The target is a DUF2171 domain-containing protein from Gammaproteobacteria.

Target sequence: MNYIDGQTAMVGDEVLIDGRHKGIVVACIDSGQYTAQYPQSEWAYLVEGTLIDTDFGGLIHYKNSANESIALVKRGVNL

Starting nanobody binder, numbered sequentially: QVQLQESGGGLVQPGGSLRLSCAASGFTLGNYNMYWVRQAPGEGREWVSVINWKNGETYYADSVKGRFTIARDNVKNTLYLLMDSLKSDDTAVYYCAADRAMVVDGTNFAHWGQGTQVTVSS

All structures, and all gains, losses or ties in binding, are computed rather than measured.

## Design 1: N33H

Q: Binder Asn33, in CDR1, grazes target Leu59. What does N33H do to predicted binding?

A: Very little, so the starting sequence remains the working design. His33 hydrogen-bonds to Leu59's backbone and binder Val103 meets target His61, without evident benefit.

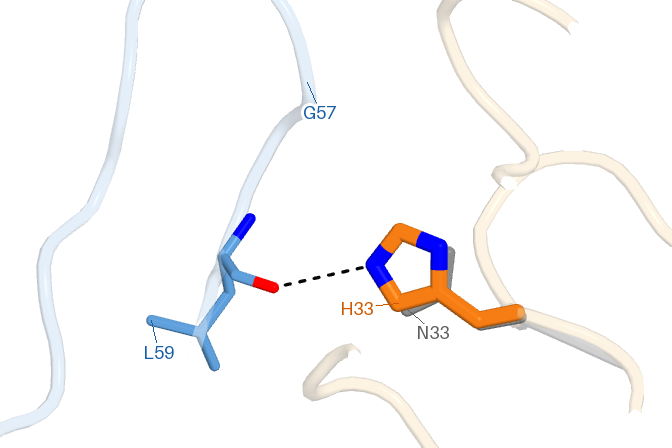
N33H near target Gly57 and Leu59, with the old side chain gray, the new one orange and target residues blue. Dashes in these pictures mark polar contacts in a single prediction; some don't hold up in repeat predictions, and the text doesn't count them.

## Design 2: A101Y

Q: Binder Ala101, in CDR3, nestles against target Trp43 and Leu59. If built, would A101Y be expected to outbind the working design?

A: Probably not; it would fall short. No reliable pose emerges, perhaps because tyrosine overfills this hydrophobic spot.

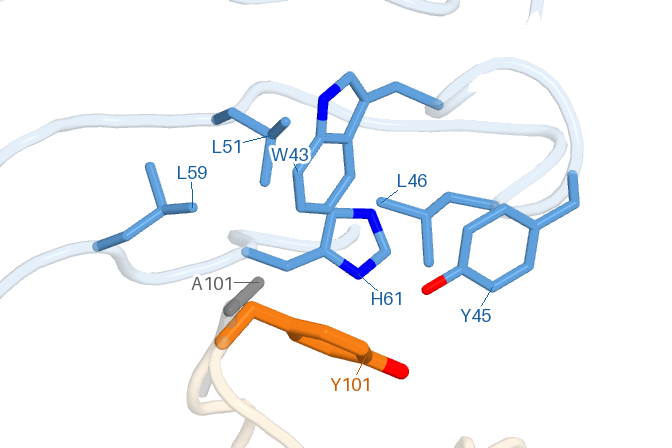
A101Y among target Trp43, Tyr45, Leu59 and His61.

## Design 3: R100G

Q: Binder Arg100, in CDR3, forms a salt bridge with target Glu42 and leans on Trp43. Does R100G enhance predicted binding?

A: No, it diminishes it, and the pose is uncertain. Glycine offers neither charge nor packing surface, and may loosen the loop.

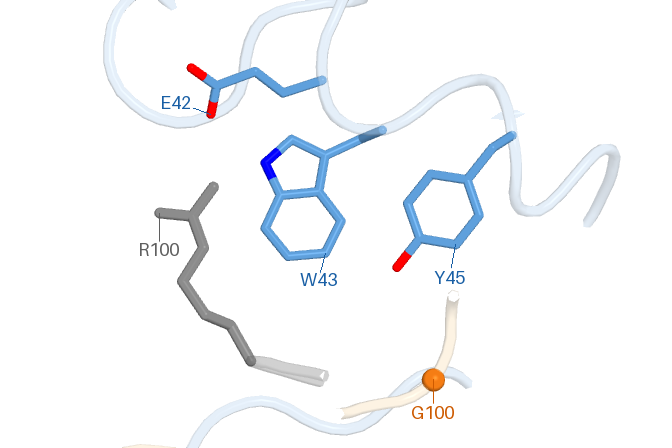
R100G laid onto the earlier pose, near target Glu42, Trp43 and Tyr45.

## Design 4: N33Y

Q: Binder Asn33 only brushes target Leu59. Is N33Y tolerated without loss of predicted affinity?

A: No, predicted affinity falls, with no dependable pose. Since histidine is accepted here, tyrosine may simply be too large.

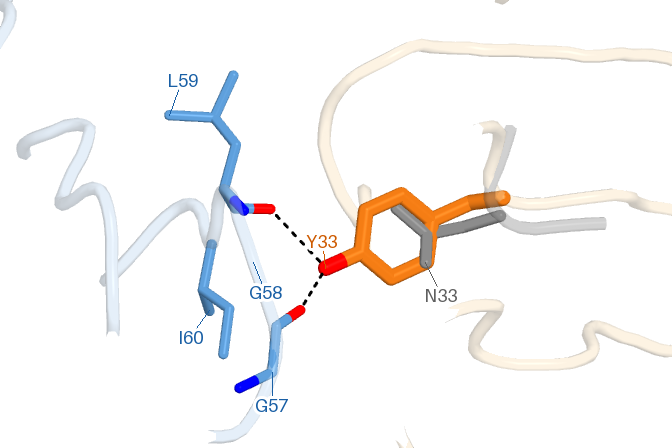
N33Y beside target Gly57, Gly58, Leu59 and Ile60.

## Design 5: M102F

Q: Binder Met102, in CDR3, rests on target Ile60 and pairs backbone to backbone with Leu59 and His61. What consequence does M102F have?

A: Predicted binding strengthens, and this becomes the working design. Phe102 keeps those contacts, its rigid ring perhaps covering Ile60 better. Elsewhere, binder Asp105 gains a backbone hydrogen bond to target Lys63, while binder Arg100 loses its salt bridge.

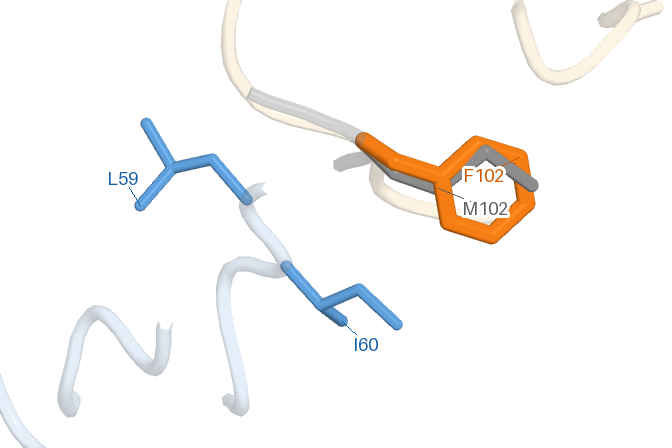
M102F beside target Leu59 and Ile60.

## Design 6: N52Y and D99L

Q: Binder Asn52, in CDR2, lies against target Gly57 and hydrogen-bonds to its backbone; binder Asp99, in CDR3, hydrogen-bonds to target Tyr45. Would N52Y with D99L beat the working design?

A: Probably not; it is predicted to fall far short, with no trustworthy pose. Both hydrogen bonds may be lost, but neither substitution can be singled out.

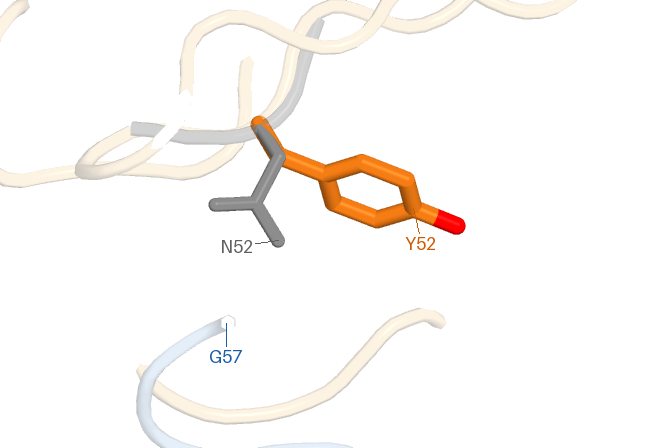
N52Y laid onto the earlier pose, near target Gly57.

## Design 7: V103I

Q: Binder Val103, in CDR3, scarcely reaches target His61 and Lys63. Is modelled binding enhanced by V103I?

A: Yes, and V103I joins M102F in the working design. Ile103 settles against target Leu46 and His61, its extra carbon probably closing a gap.

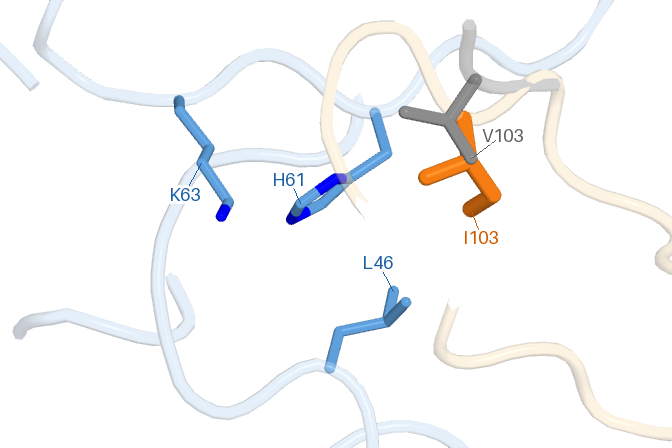
V103I near target Leu46, His61 and Lys63.

## Design 8: N33A

Q: Given binder Asn33's faint contact with target Leu59, is N33A tolerated?

A: No, predicted affinity drops. Ala33 holds no lasting contact, although binder Lys54 now meets target Gly58. The substitutions here suggest a preference for medium-sized polar residues.

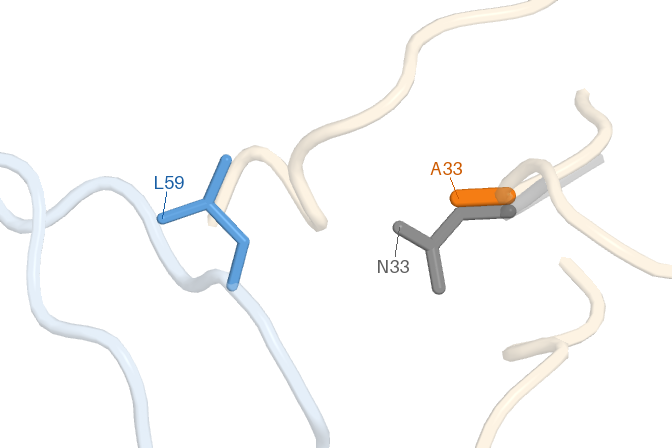
N33A near target Leu59.

## Design 9: R100K and D105Y

Q: In the working design, binder Arg100 again bridges to target Glu42 and leans on Trp43. Binder Asp105, in CDR3, holds target Lys63 through packing and a backbone hydrogen bond. What follows from R100K with D105Y?

A: Predicted binding weakens. Lys100 merely skims target Trp43 and Leu59, as Tyr105 does Lys63. Positive charge alone apparently does not secure the salt bridge, though either substitution could explain the decline.

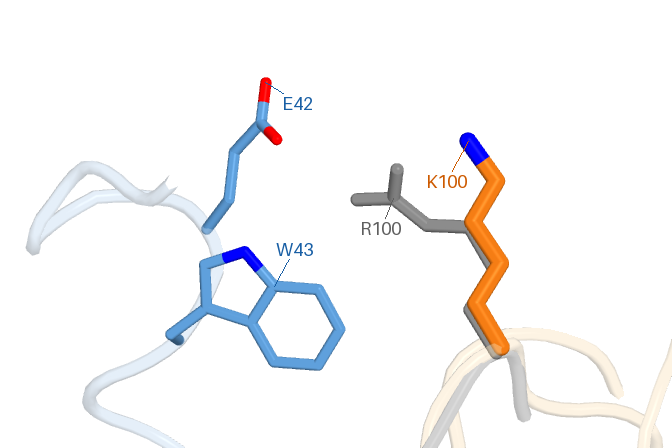
R100K near target Glu42 and Trp43.

## Design 10: N55V and N108F

Q: Binder Asn55, in CDR2, hydrogen-bonds to target Phe56's backbone; binder Asn108, in CDR3, grazes target Tyr45, Leu46 and Val47. Would N55V with N108F outbind the working design?

A: Probably not; predicted binding is far weaker. Val55, whose side chain cannot hydrogen-bond, only brushes Phe56. Phe108 hardly engages Tyr45 and Leu46. This pair alone cannot apportion the loss.

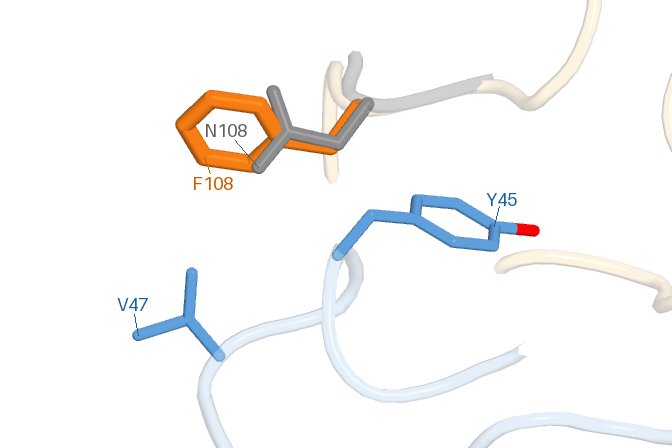
N108F near target Tyr45 and Val47.

## Design 11: F102V and D105G

Q: Binder Phe102 engages target Leu59, Ile60 and His61, while binder Asp105 holds target Lys63. Does F102V with D105G enhance computed binding?

A: No, it is diminished. Val102 keeps the backbone bonds and Ile60 contact, but Gly105 nearly loses Lys63. A smaller packing surface, a floppier loop or both may be responsible.

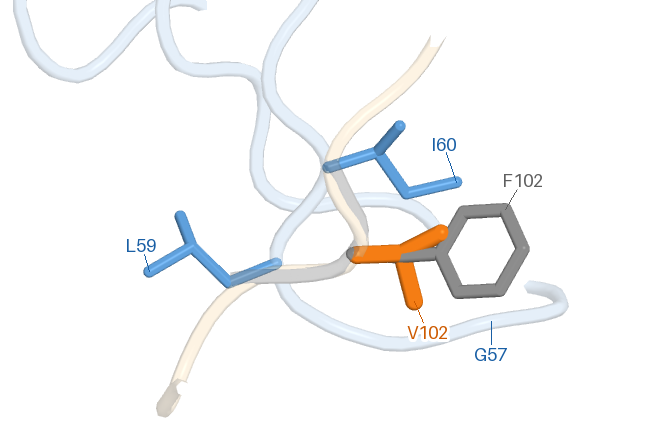
F102V near target Gly57, Leu59 and Ile60.

## Design 12: N108F

Q: Binder Asn108 skirts target Tyr45, Leu46 and Val47. Is N108F tolerated on its own?

A: No, predicted affinity falls. Despite its hydrophobic neighbours, the ring finds no stable contact. The larger loss in Design 10 suggests that N55V does additional harm.

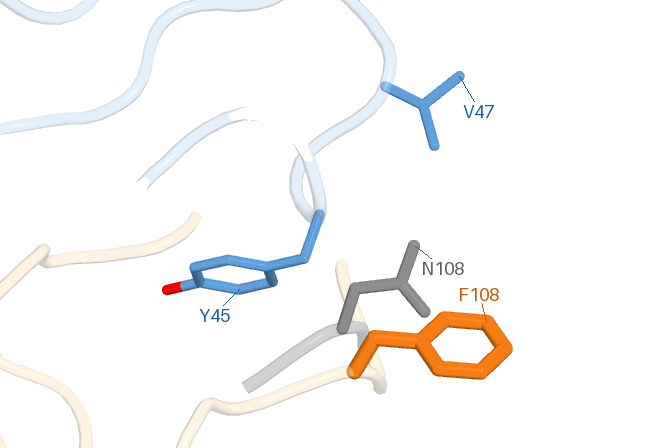
N108F beside target Tyr45 and Val47.

## Design 13: K54R

Q: Binder Lys54, in CDR2, rests against target Gly57. How does K54R affect predicted binding?

A: It is essentially unchanged, so lysine stays. Arg54 covers target Gly57 and Gly58 and hydrogen-bonds to Thr54's backbone, perhaps merely replacing a bond to water.

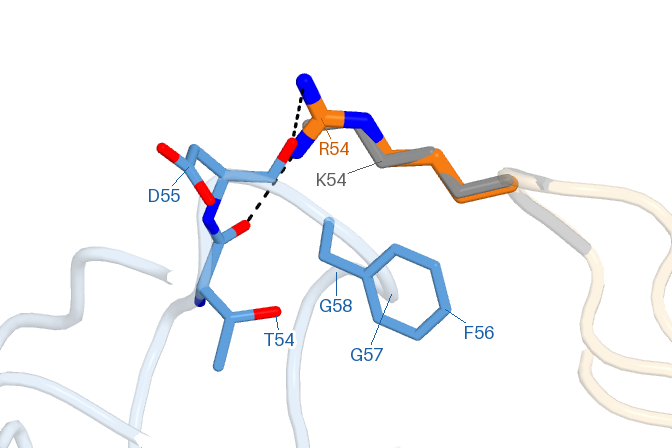
K54R along the target stretch from Thr54 to Gly58.

## Design 14: N55S and I103L

Q: Binder Asn55 bonds to target Phe56's backbone, and binder Ile103 sits against target Leu46 and His61. Would N55S with I103L be expected to bind better than the working design?

A: Probably not; it would fall short. Ser55 loses the hydrogen bond, perhaps for lack of reach. The differently branched Leu103 keeps His61 but trades Leu46 for target Lys63. Either could matter.

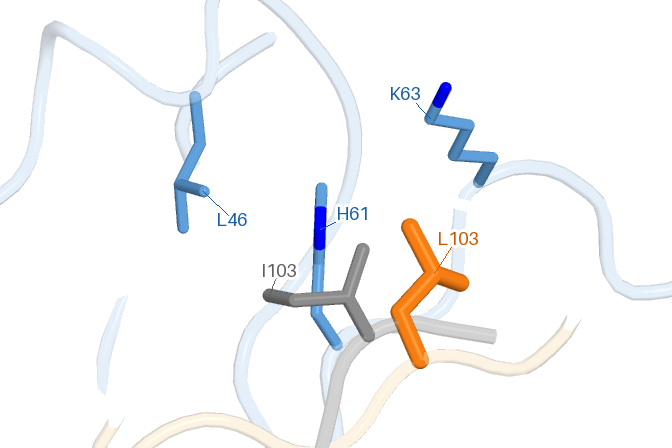
I103L near target Leu46, His61 and Lys63.

## Design 15: V104L

Q: Binder Val104, in CDR3, pairs its backbone with that of target His61 and touches Tyr62. Does V104L enhance predicted binding?

A: No, it is essentially unaltered, and valine stays. Leu104 keeps no consistent contact, so the contacts do not explain the tie.

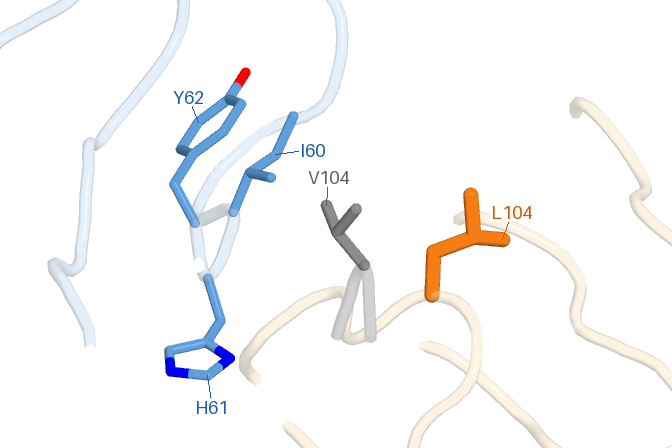
V104L near target Ile60, His61 and Tyr62.

## Design 16: D105S

Q: Binder Asp105 lies against target Lys63 and makes a backbone hydrogen bond to it. Is D105S tolerated?

A: Yes, with predicted affinity about unchanged; aspartate stays. Ser105 retains only the packing, suggesting that neither the bond nor the charge is essential.

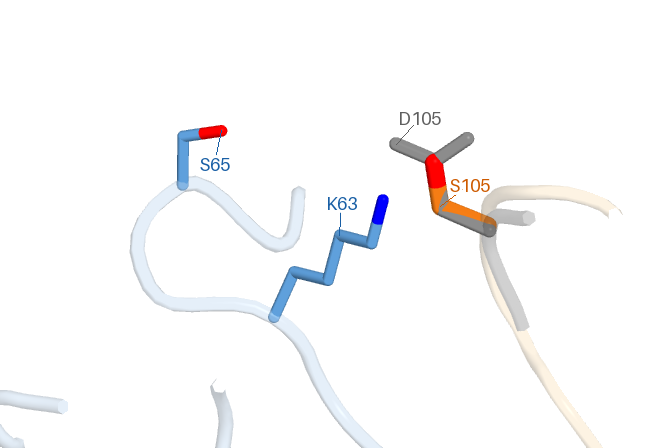
D105S near target Lys63 and Ser65.

## Design 17: D99L and V104Y

Q: Binder Asp99 hydrogen-bonds to target Tyr45, and binder Val104 engages target His61 and Tyr62. What consequence does D99L with V104Y have?

A: Predicted binding becomes much weaker. Leu99 instead meets target Trp43, while Tyr104 exchanges its backbone pairing for a hydrogen bond to target Glu68. Both designs containing D99L fare very poorly, which implicates it without isolating it.

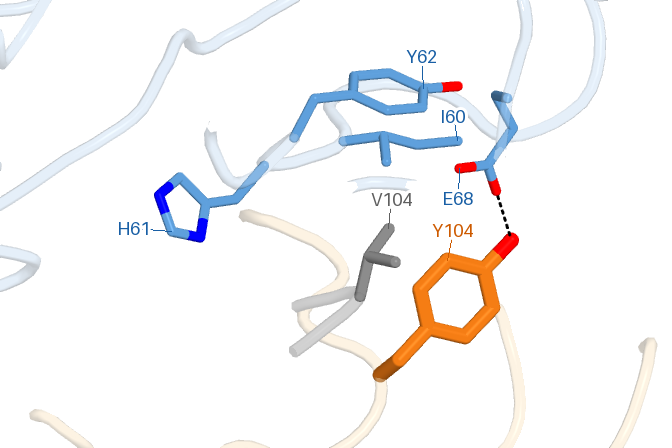
V104Y near target His61, Tyr62 and Glu68.

## Design 18: G30S and D105E

Q: Binder Gly30, in CDR1, has no persistent target contact, while binder Asp105 holds target Lys63. Would G30S with D105E be expected to outbind the working design?

A: Most likely, yes, and both are carried forward. Ser30 remains unengaged. Glu105 loses the backbone bond but stays against Lys63 and hydrogen-bonds to target Ser65. Its longer reach may help, though G30S could contribute indirectly.

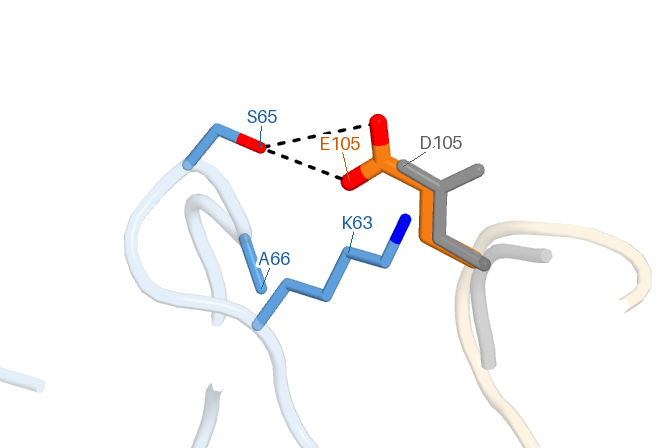
D105E near target Lys63, Ser65 and Ala66.

## What the target wants

The best design carries G30S, M102F, V103I and D105E. It is predicted to bind far better than the start, with moderate confidence in its interface.

Final sequence: QVQLQESGGGLVQPGGSLRLSCAASGFTLSNYNMYWVRQAPGEGREWVSVINWKNGETYYADSVKGRFTIARDNVKNTLYLLMDSLKSDDTAVYYCAADRAFIVEGTNFAHWGQGTQVTVSS

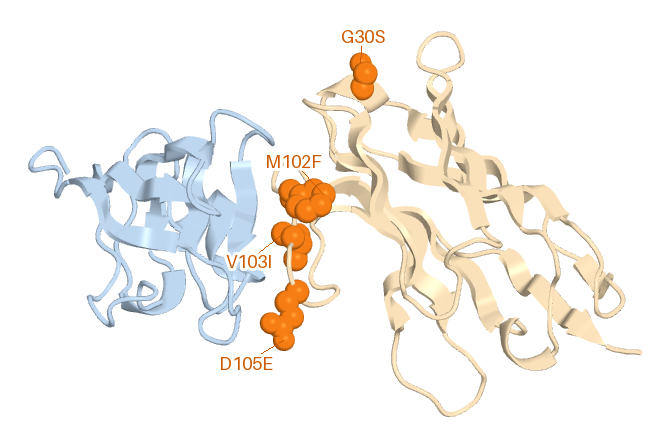
The final complex, with the target pale blue, the binder pale orange and the substituted side chains as orange spheres.

The predictions favor a CDR3 whose backbone, at positions 102 and 104, pairs with the target strand at Leu59 and His61. Along it, they prefer small Ala101 against target Trp43 and Leu59, aromatic Phe102 over target Ile60, and Ile103 against target His61. Binder position 104 accepts valine or leucine.

Around this core, they favor polar partners: binder Asp99 for target Tyr45, Arg100 for target Glu42, and possibly Glu105 for target Ser65. Binder Asn52, Asn55 and, in the final model, Asn108 hydrogen-bond to the target backbone, though the evidence for positions 52, 55 and 99 comes from paired substitutions.

The predictions disfavor large aromatic rings at binder positions 33, 101 and 108, trimming away the side chains of Asn33 or Arg100, and exchanging the hydrogen-bonding residues around the core for hydrophobic ones.